The target was a cupin domain protein from Endozoicomonadaceae.

Target sequence: MIKVRKWPLLLIFTCNIVLATEDEASTQSDPLDAVIAAPDSHKVLLENESVRVLRVIIEPGVKEPVHIHKASSVMIVDQPAQIKYYGESDQLIFMTKPTDGKSHQNPQWLDPEGLHSVENIDNKVYKAYRIEIKE

Starting nanobody (both chains numbered sequentially): QVQLQESGGGLVQPGGSLRLSCAASGRTSSRGIMSWFRQAPGKEREFVAVANSVFGSSFYADSVQGRFTVSRDDAKNTVYLQMNSLKPEDTAVYYCAISTSLSRLLSPDYWGQGTQVTVSS

Predicted starting complex, target first:
Amino acid sequence: MIKVRKWPLLLIFTCNIVLATEDEASTQSDPLDAVIAAPDSHKVLLENESVRVLRVIIEPGVKEPVHIHKASSVMIVDQPAQIKYYGESDQLIFMTKPTDGKSHQNPQWLDPEGLHSVENIDNKVYKAYRIEIKE
Amino acid sequence: QVQLQESGGGLVQPGGSLRLSCAASGRTSSRGIMSWFRQAPGKEREFVAVANSVFGSSFYADSVQGRFTVSRDDAKNTVYLQMNSLKPEDTAVYYCAISTSLSRLLSPDYWGQGTQVTVSS
């Protein structure tokens, strides 16, 4: 089949296969996905064809492994903590100020995020929900 | 396509207060993180504050911490900056901005036209 078609019929079938194997499922199984790459801080609470709901928990002193979020999402933080946000190549992008731990739980839309990690530098646990929107 | 319109700037004496508002419009305005920056004459634009960030709290540049308070009204796509105990060093054009990703929080993608704040005796 290479350079050769001993059989004209094979042309038809090879054109129709399948190297359209790129679907949303294979994208969601990316080894850098938050649930795969940073499983200690990302637990699946609910998943269906429309959404994946994550519980995000980062213990004091913990720095997450590097991961990504491919889906747009809504994030609600129910317990803030002082954190450092690292981007690509482990560059510090920003650090939040100390917090009293009170949250207004305002929803925040997030576009997909590339390589990043978060470090909790507080003595309080960081807790959030992340509702990923499947297309 | 995002449009940002700041308002509330003006002239005030040292120790005074002003409240800035920024209304965002356009389809992508609800998808970003709203923040405040400022630019004093002859200086580079600098970060001031971000409202109710992804990490559950607002945060501020050291130079304004304790004097400025940022808040937002998500139903109106509007962010506010309450500026108290104003100093001459706070004189600048204040800009509202939108970042579309956390890695660009300090390098926003969209900017308003700015509103002048002048603190002078």
């Amino acid at each position: 089949m290479i350079k050769v078609r001993k059989w004209p019929l094979l042309l038809i079938f090879t054109c129709n296969i399948v190297l359209a194997t790129e679907d949303e499922a294979s994208t969601q199984s990316d080894p850098l996905d938050a649930v795969i790459a940073a499983p200690d801080s990302h637990k699946v609470l609910l998943e269906n064809e429309s959404v994946r709901v994550l519980r995000v928990i980062i213990e004091p002193g913990v720095k997450e492994p590097v991961h990504i979020h491919k889906a747009s999402s809504v994030m609600i933080v129910d317990q803030p903590a002082q954190i450092k946000y690292y981007g690509e190549s482990d560059q510090l992008i920003f650090m939040t100020k100390p917090t009293d731990g009170k949250s207004h739980q305002n929803p925040q839309w997030l576009d997909p995020e590339g390589l990043h990690s978060v470090e909790n530098i507080d003595n309080k646990v960081y807790k959030a929900y992340r509702i990923e929107i499947k297309e | 396509q995002v449009q940002l319109q700041e308002s509330g700037g003006g002239l005030v004496q040292p120790g005074g207060s002003l409240r800035l508002s920024c209304a965002a419009s356009g389809r992508t305005s609800s998808r970003g993180i709203m923040s405040w920056f400022r630019q004093a004459p002859g200086k580079e634009r600098e970060f001031v504050a971000v409202a109710n960030s992804v990490f559950g709290s607002s945060f501020y540049a050291d130079s304004v911490q304790g004097r400025f308070t940022v808040s937002r009204d998500d139903a109106k796509n509007t962010v506010y900056l309450q500026m108290n105990s104003l100093k001459p060093e706070d004189t600048a054009v204040y800009y509202c901005a939108i970042s579309t990703s956390l890695s660009r929080l300090l390098s926003p993608d969209y900017w308003g036209q700015g509103t002048q704040v002048t603190v002078s005796s």

Every structure and outcome below was computed, not measured in an assay.

## Mutant 1: S53R

Basically, S53R left predicted binding about where it was. In the binder's CDR2, S53 had made no steady contact, whereas the arginine reached N106 in a target loop. That extra packing apparently counted for little, and the starting design remained the baseline.

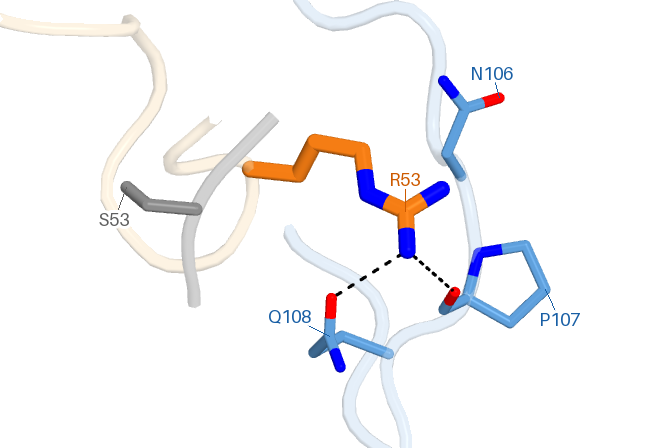
S53R beside target N106, P107 and Q108, with the old side chain gray, the new one orange and target residues blue. Dashes in these pictures mark polar contacts in a single prediction; the discussion ignores those that don't recur across predictions.

## Mutant 2: L102F

Following L102F, the complex showed improved predicted binding. The CDR3 leucine had packed against target Y85 and F94; phenylalanine kept both and added M75 and L110. The larger ring probably filled this hydrophobic strand surface better. The pose shifted, bringing binder F55 onto target M75 and V77 and pairing the backbones of binder T100 and target D111, although binder V54 lost its hydrogen bond to target Y126. This became the baseline.

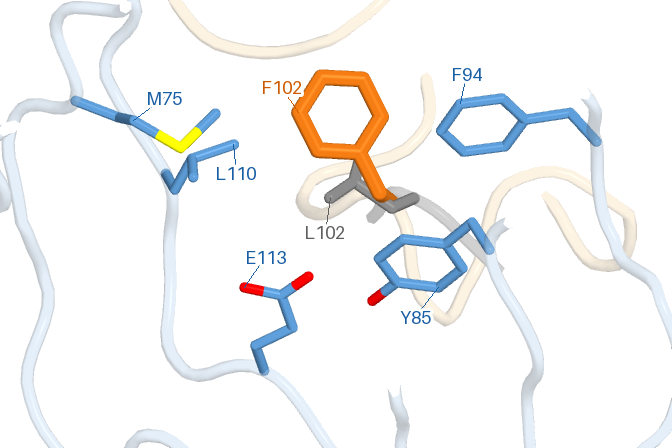
L102F among target M75, Y85, F94 and L110.

## Mutant 3: I33K/V54L/F59N

The prediction placed I33K/V54L/F59N far below the baseline. In CDR1, K33 only grazed the target, as isoleucine had. In CDR2, L54 kept target M75 and Q108 but lost V77, and N59 gave up the phenylalanine's packing on target F94. The binder shifted, and its F55 left target M75 and V77. New hydrogen bonds from binder S57 and S58 seemingly could not replace the hydrophobic packing, though no single mutation could be blamed.

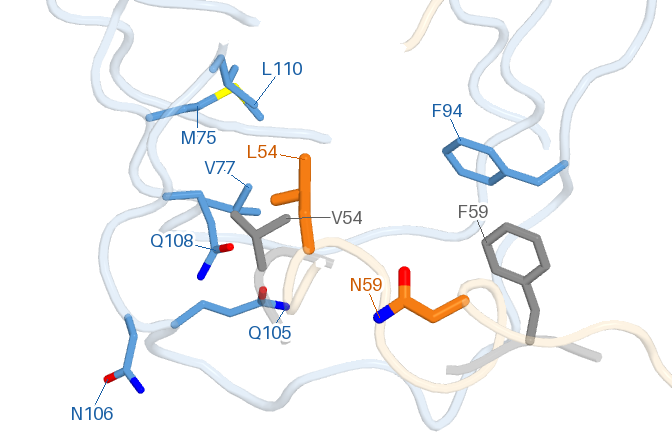
V54L and F59N with target M75, V77, F94 and Q108.

## Mutant 4: S101K

For S101K, the computed consequence was a loss of binding. Like the serine, this CDR3 lysine packed against target E113, but it formed no salt bridge despite the opposite charges. The pose moved, taking binder V54 off target M75 and binder F55 off M75 and V77. Accommodating the long side chain may have cost that packing, and a new salt bridge between framework D62 and target K97 did not make up for it.

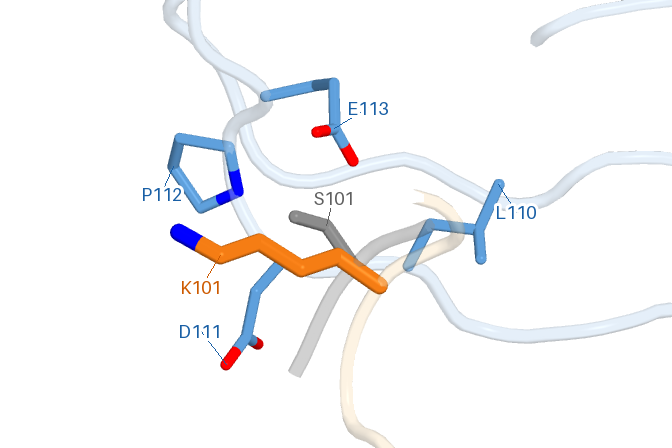
S101K near target D111, P112 and E113.

## Mutant 5: V54Y/S103K/L106Q

V54Y/S103K/L106Q pushed predicted binding sharply downward. The mutant could not be placed reliably on the target, so its contacts were unknown. In the baseline, binder V54 had rested on target M75, V77 and Q108, while in CDR3, S103 had hydrogen-bonded to target Y85 and G114, and L106 had covered target I93. Added bulk at the first two sites or polarity at the third could each have disturbed the fit.

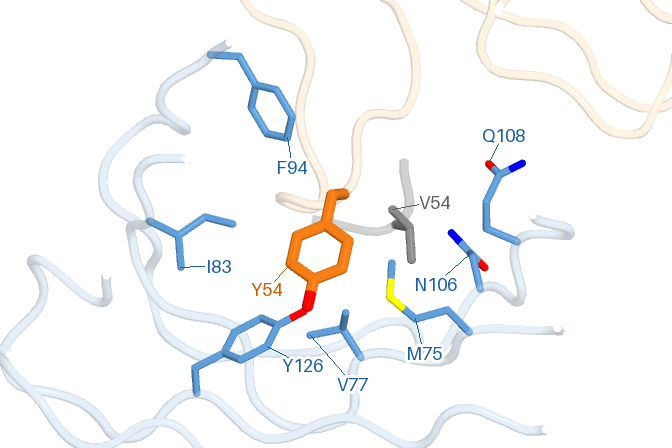
V54Y, laid onto the baseline pose, with target M75, V77 and Q108.

## Mutant 6: F55Y

With F55Y, the modelled complex showed impaired binding. The CDR2 phenylalanine had sat among target M75, V77, I83, F94, T96 and Y126. Tyrosine traded V77 and T96 for Y85 and V118, and binder F102 lost target M75. The added hydroxyl found no hydrogen bond, suggesting that this largely nonpolar pocket preferred an unsubstituted ring.

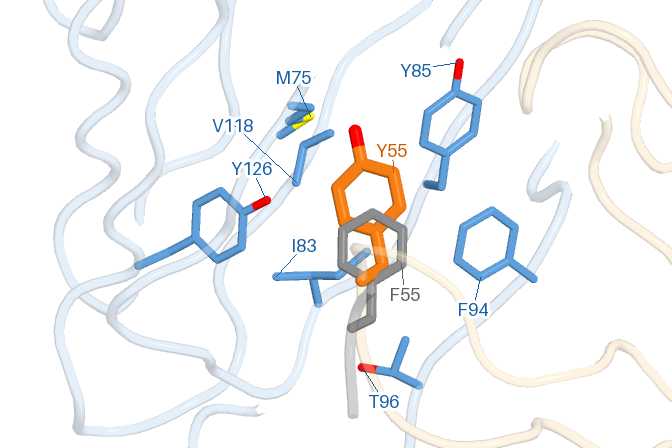
F55Y among target M75, I83, Y85, F94, V118 and Y126.

## Mutant 7: S53G/S58T/F102L

S53G/S58T/F102L ranked below the baseline in predicted binding. Binder positions 53 and 58 in CDR2 had little contact before or after. Leucine at 102 held target Y85, F94 and L110 but missed M75, and neighbouring binder S101 and S103 lost contacts with target E113, Y85 and G114. The reversion was the likeliest cause, given mutant 2, but was not isolated here.

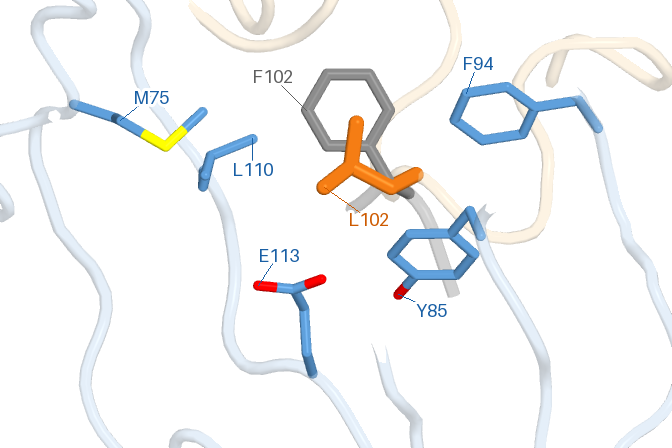
F102L with target M75, Y85, F94 and L110.

## Mutant 8: S103Y

The predicted effect of S103Y was weaker binding. The small CDR3 serine had tucked against target Y85 and G114, bonding to Y85 through its own backbone and also to the backbone of G114. Tyrosine lost these interactions and lay against target G87 and I93 instead. The pose shifted, loosening the packing of binder V54 and F55. The ring was probably too large for the serine's niche.

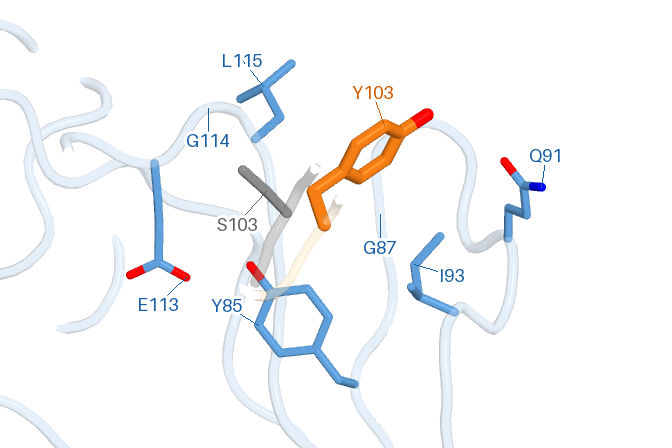
S103Y near target Y85, G87, I93 and G114.

## Mutant 9: F102G

F102G drove predicted binding down. Without a side chain, binder position 102 merely brushed target Y85 and F94 and no longer reached M75 or L110. Binder F55 also lost target M75, V77 and Y126. The CDR3 ring thus appeared both to cover hydrophobic surface and to help seat CDR2.

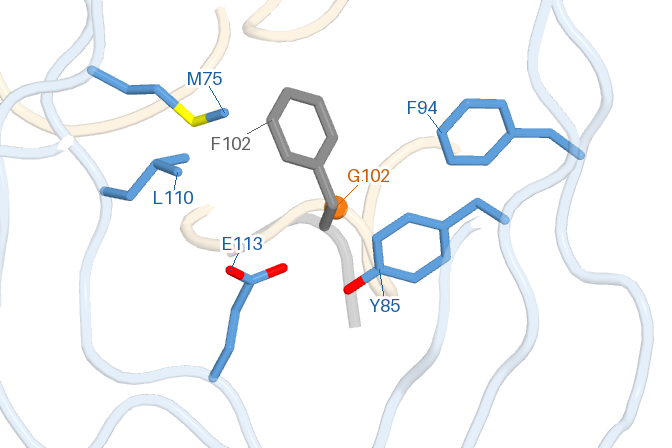
F102G with target M75, Y85, F94 and L110.

## Mutant 10: F55Y/S57E/F102L

After F55Y/S57E/F102L, computed binding was impaired. In CDR2, E57 gained a hydrogen bond to target H104, where serine had only skimmed K97. However, binder Y55 lost target M75, V77, F94 and T96, binder L102 lost M75, and CDR3 loosened from target E113 and G114. Tyrosine and leucine had each already fared worse than phenylalanine at these sites, so any benefit from the glutamate may have been masked.

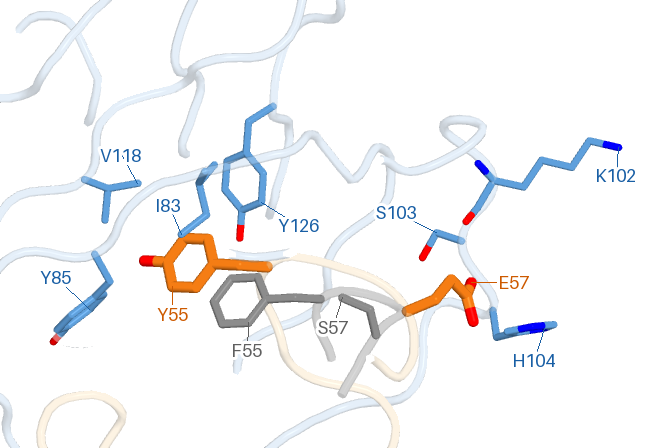
F55Y and S57E with target I83, Y85, H104, V118 and Y126.

## Mutant 11: R31L

The prediction put R31L about level with the baseline. In CDR1, leucine packed on target W109 as arginine had, and a backbone hydrogen bond to target Q108 passed from binder G32 to L31. The arginine's salt bridge to target D111, seen in the starting design, was already absent from the baseline, so its charge seemed dispensable. The mutation was not kept.

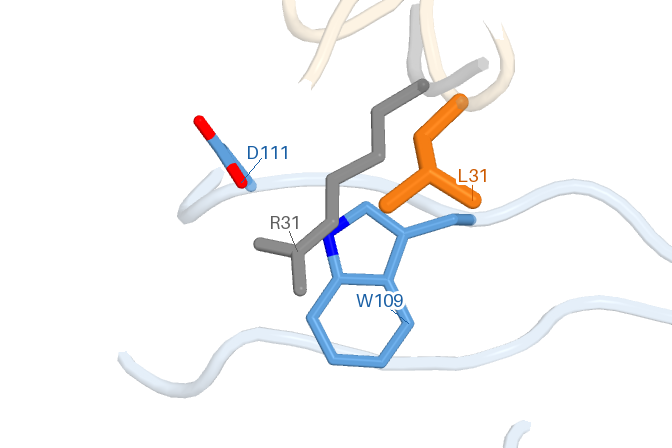
R31L beside target W109 and D111.

## Mutant 12: F55M/F59V

For F55M/F59V, the modelled result was a drop in binding. Binder V59 still packed on target F94 and added T96, but M55 made no steady contact with the pocket that phenylalanine had filled. Although the mutations were not separated, the contacts pointed to position 55, where a flexible hydrophobic chain seemed a poor substitute for a flat, rigid ring.

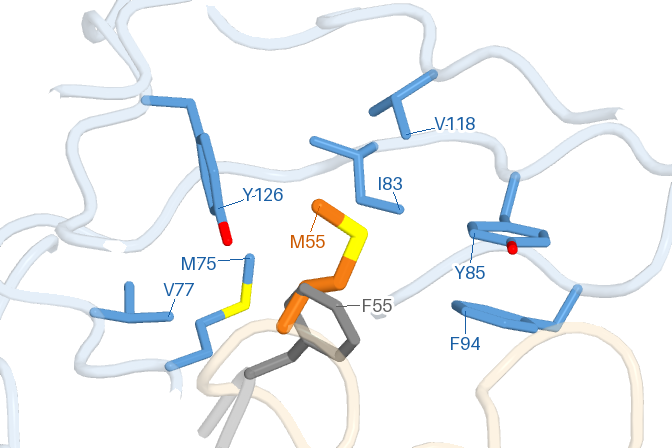
F55M with target M75, V77, I83, F94 and Y126.

## Mutant 13: F59M/T100K/S101L

F59M/T100K/S101L sent predicted binding steeply downward. Binder M59 preserved packing on target F94. In CDR3, however, K100 lost the threonine's packing and backbone pairing with target D111, and L101 only grazed P112, E113 and G114. The binder moved, its R104 forming a salt bridge with target E88 while CDR1 let go of Q108 and W109. As in mutant 4, longer side chains appeared to fit poorly against this acidic loop, though their separate effects were unresolved.

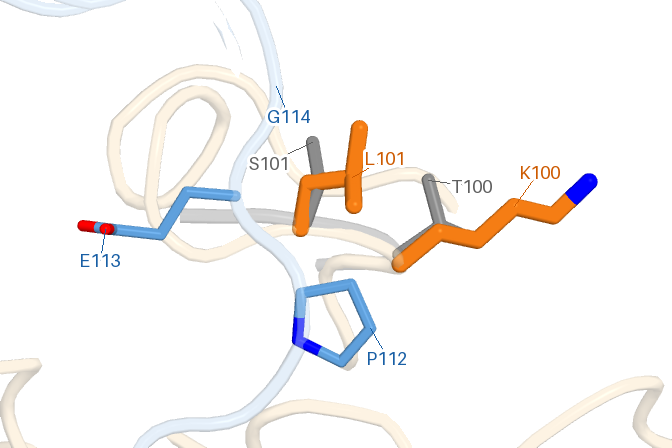
S101L and T100K, with the old binder laid onto the new pose, near target P112, E113 and G114.

## Mutant 14: F55Y/S103K

Following F55Y/S103K, the complex showed severely impaired predicted binding, and no dependable pose emerged from which to read contacts. The mutations altered both the CDR2 ring in the hydrophobic pocket and the CDR3 serine against target Y85 and G114. F55Y alone had been less damaging, which suggested that lysine at 103, also present in mutant 5, added to the harm.

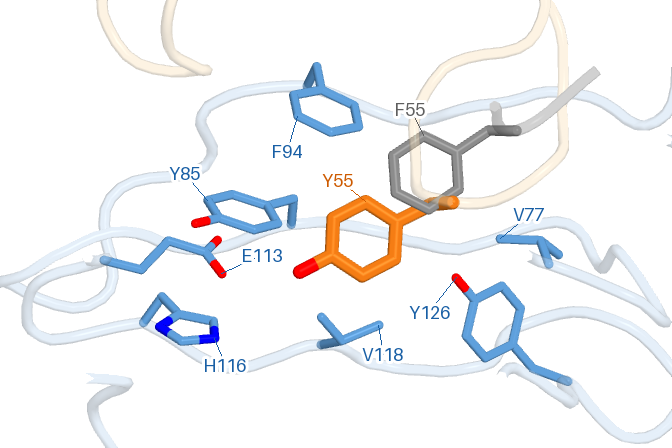
F55Y with target V77, Y85, F94 and Y126.

## Mutant 15: R31N/G56N

R31N/G56N came out above the baseline in predicted binding. In CDR1, N31 lost the arginine's packing on target W109. In CDR2, where G56 had made no steady contact, asparagine packed against and hydrogen-bonded to H104 in a target loop. Binder S57, F59 and S101 gained contacts with target T96, M95 and P112, respectively, while binder G32 lost its bond to target Q108. N56 was the more plausible contributor, but was never tested alone. Both mutations entered the baseline.

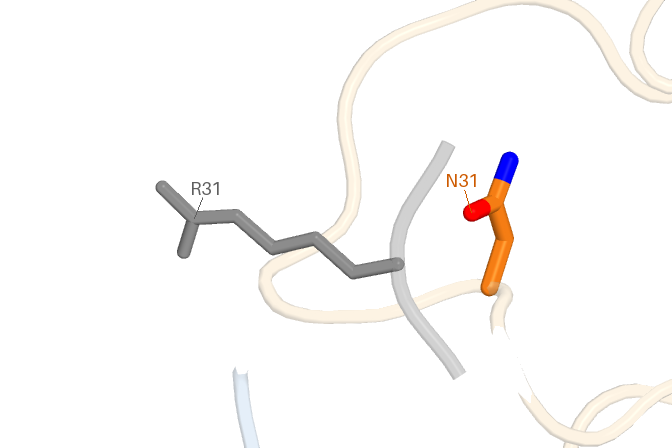
R31N, with the old binder laid onto the new pose and no target residue close enough to draw.

## Mutant 16: N52L/S53R/V54L

The computed consequence of N52L/S53R/V54L was a gain in binding. All three lay in CDR2. L52 packed on target F94, which asparagine had hardly touched. R53 packed on target N106 and formed hydrogen bonds with N106 and the P107 backbone. L54 kept target M75 and Q108 and added I76 and V77, although binder F55 lost M75. Broader hydrophobic coverage with polar bonds alongside probably helped. Credit could not be divided: S53R alone had changed little in the starting design, and V54L had appeared in a much poorer combination. All three were kept.

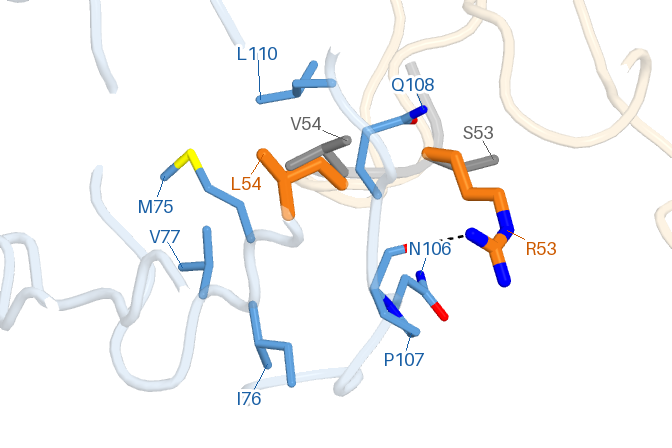
V54L and S53R with target M75, I76, V77, N106, P107 and Q108.

## The final design

Mutant 16 was the best overall, carrying R31N/N52L/S53R/V54L/G56N/L102F. It had a confidently modelled interface and far better predicted binding than the start.

Final sequence: QVQLQESGGGLVQPGGSLRLSCAASGRTSSNGIMSWFRQAPGKEREFVAVALRLFNSSFYADSVQGRFTVSRDDAKNTVYLQMNSLKPEDTAVYYCAISTSFSRLLSPDYWGQGTQVTVSS

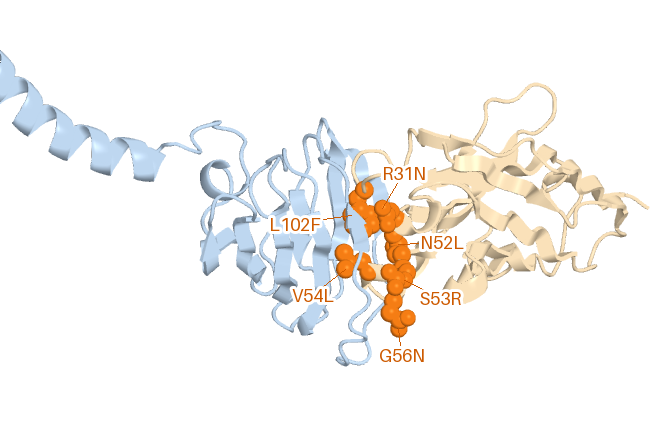
The final complex, with the target pale blue, the binder pale orange and side chains differing from the start as orange spheres.

## What the predictions favored

The predictions favored hydrophobic coverage of the target's strands by CDR2 and CDR3. Phenylalanine did best at binder 55, against target V77, I83, F94 and Y126, and at binder 102, against Y85, F94 and L110. Around these rings, binder L52 and F59 covered target F94, L54 lay along M75 to V77, and L105 and L106 met I93.

Polar residues suited the target's loops. Binder R53 and N56 bonded near target N106 and H104, though both were gained in combinations. Small binder T100, S101 and S103 fitted against target D111 to G114, largely through hydrogen bonds involving backbone. Position 31 was tolerant, and in the final model its asparagine contacted target Q108 and W109.

The predictions disfavored tyrosine or methionine at binder 55, smaller residues at 102, and long or bulky ones at 100, 101 and 103. Lysines placed near the acidic loop brought no predicted benefit, and new salt bridges elsewhere did not rescue mutants that had lost hydrophobic packing.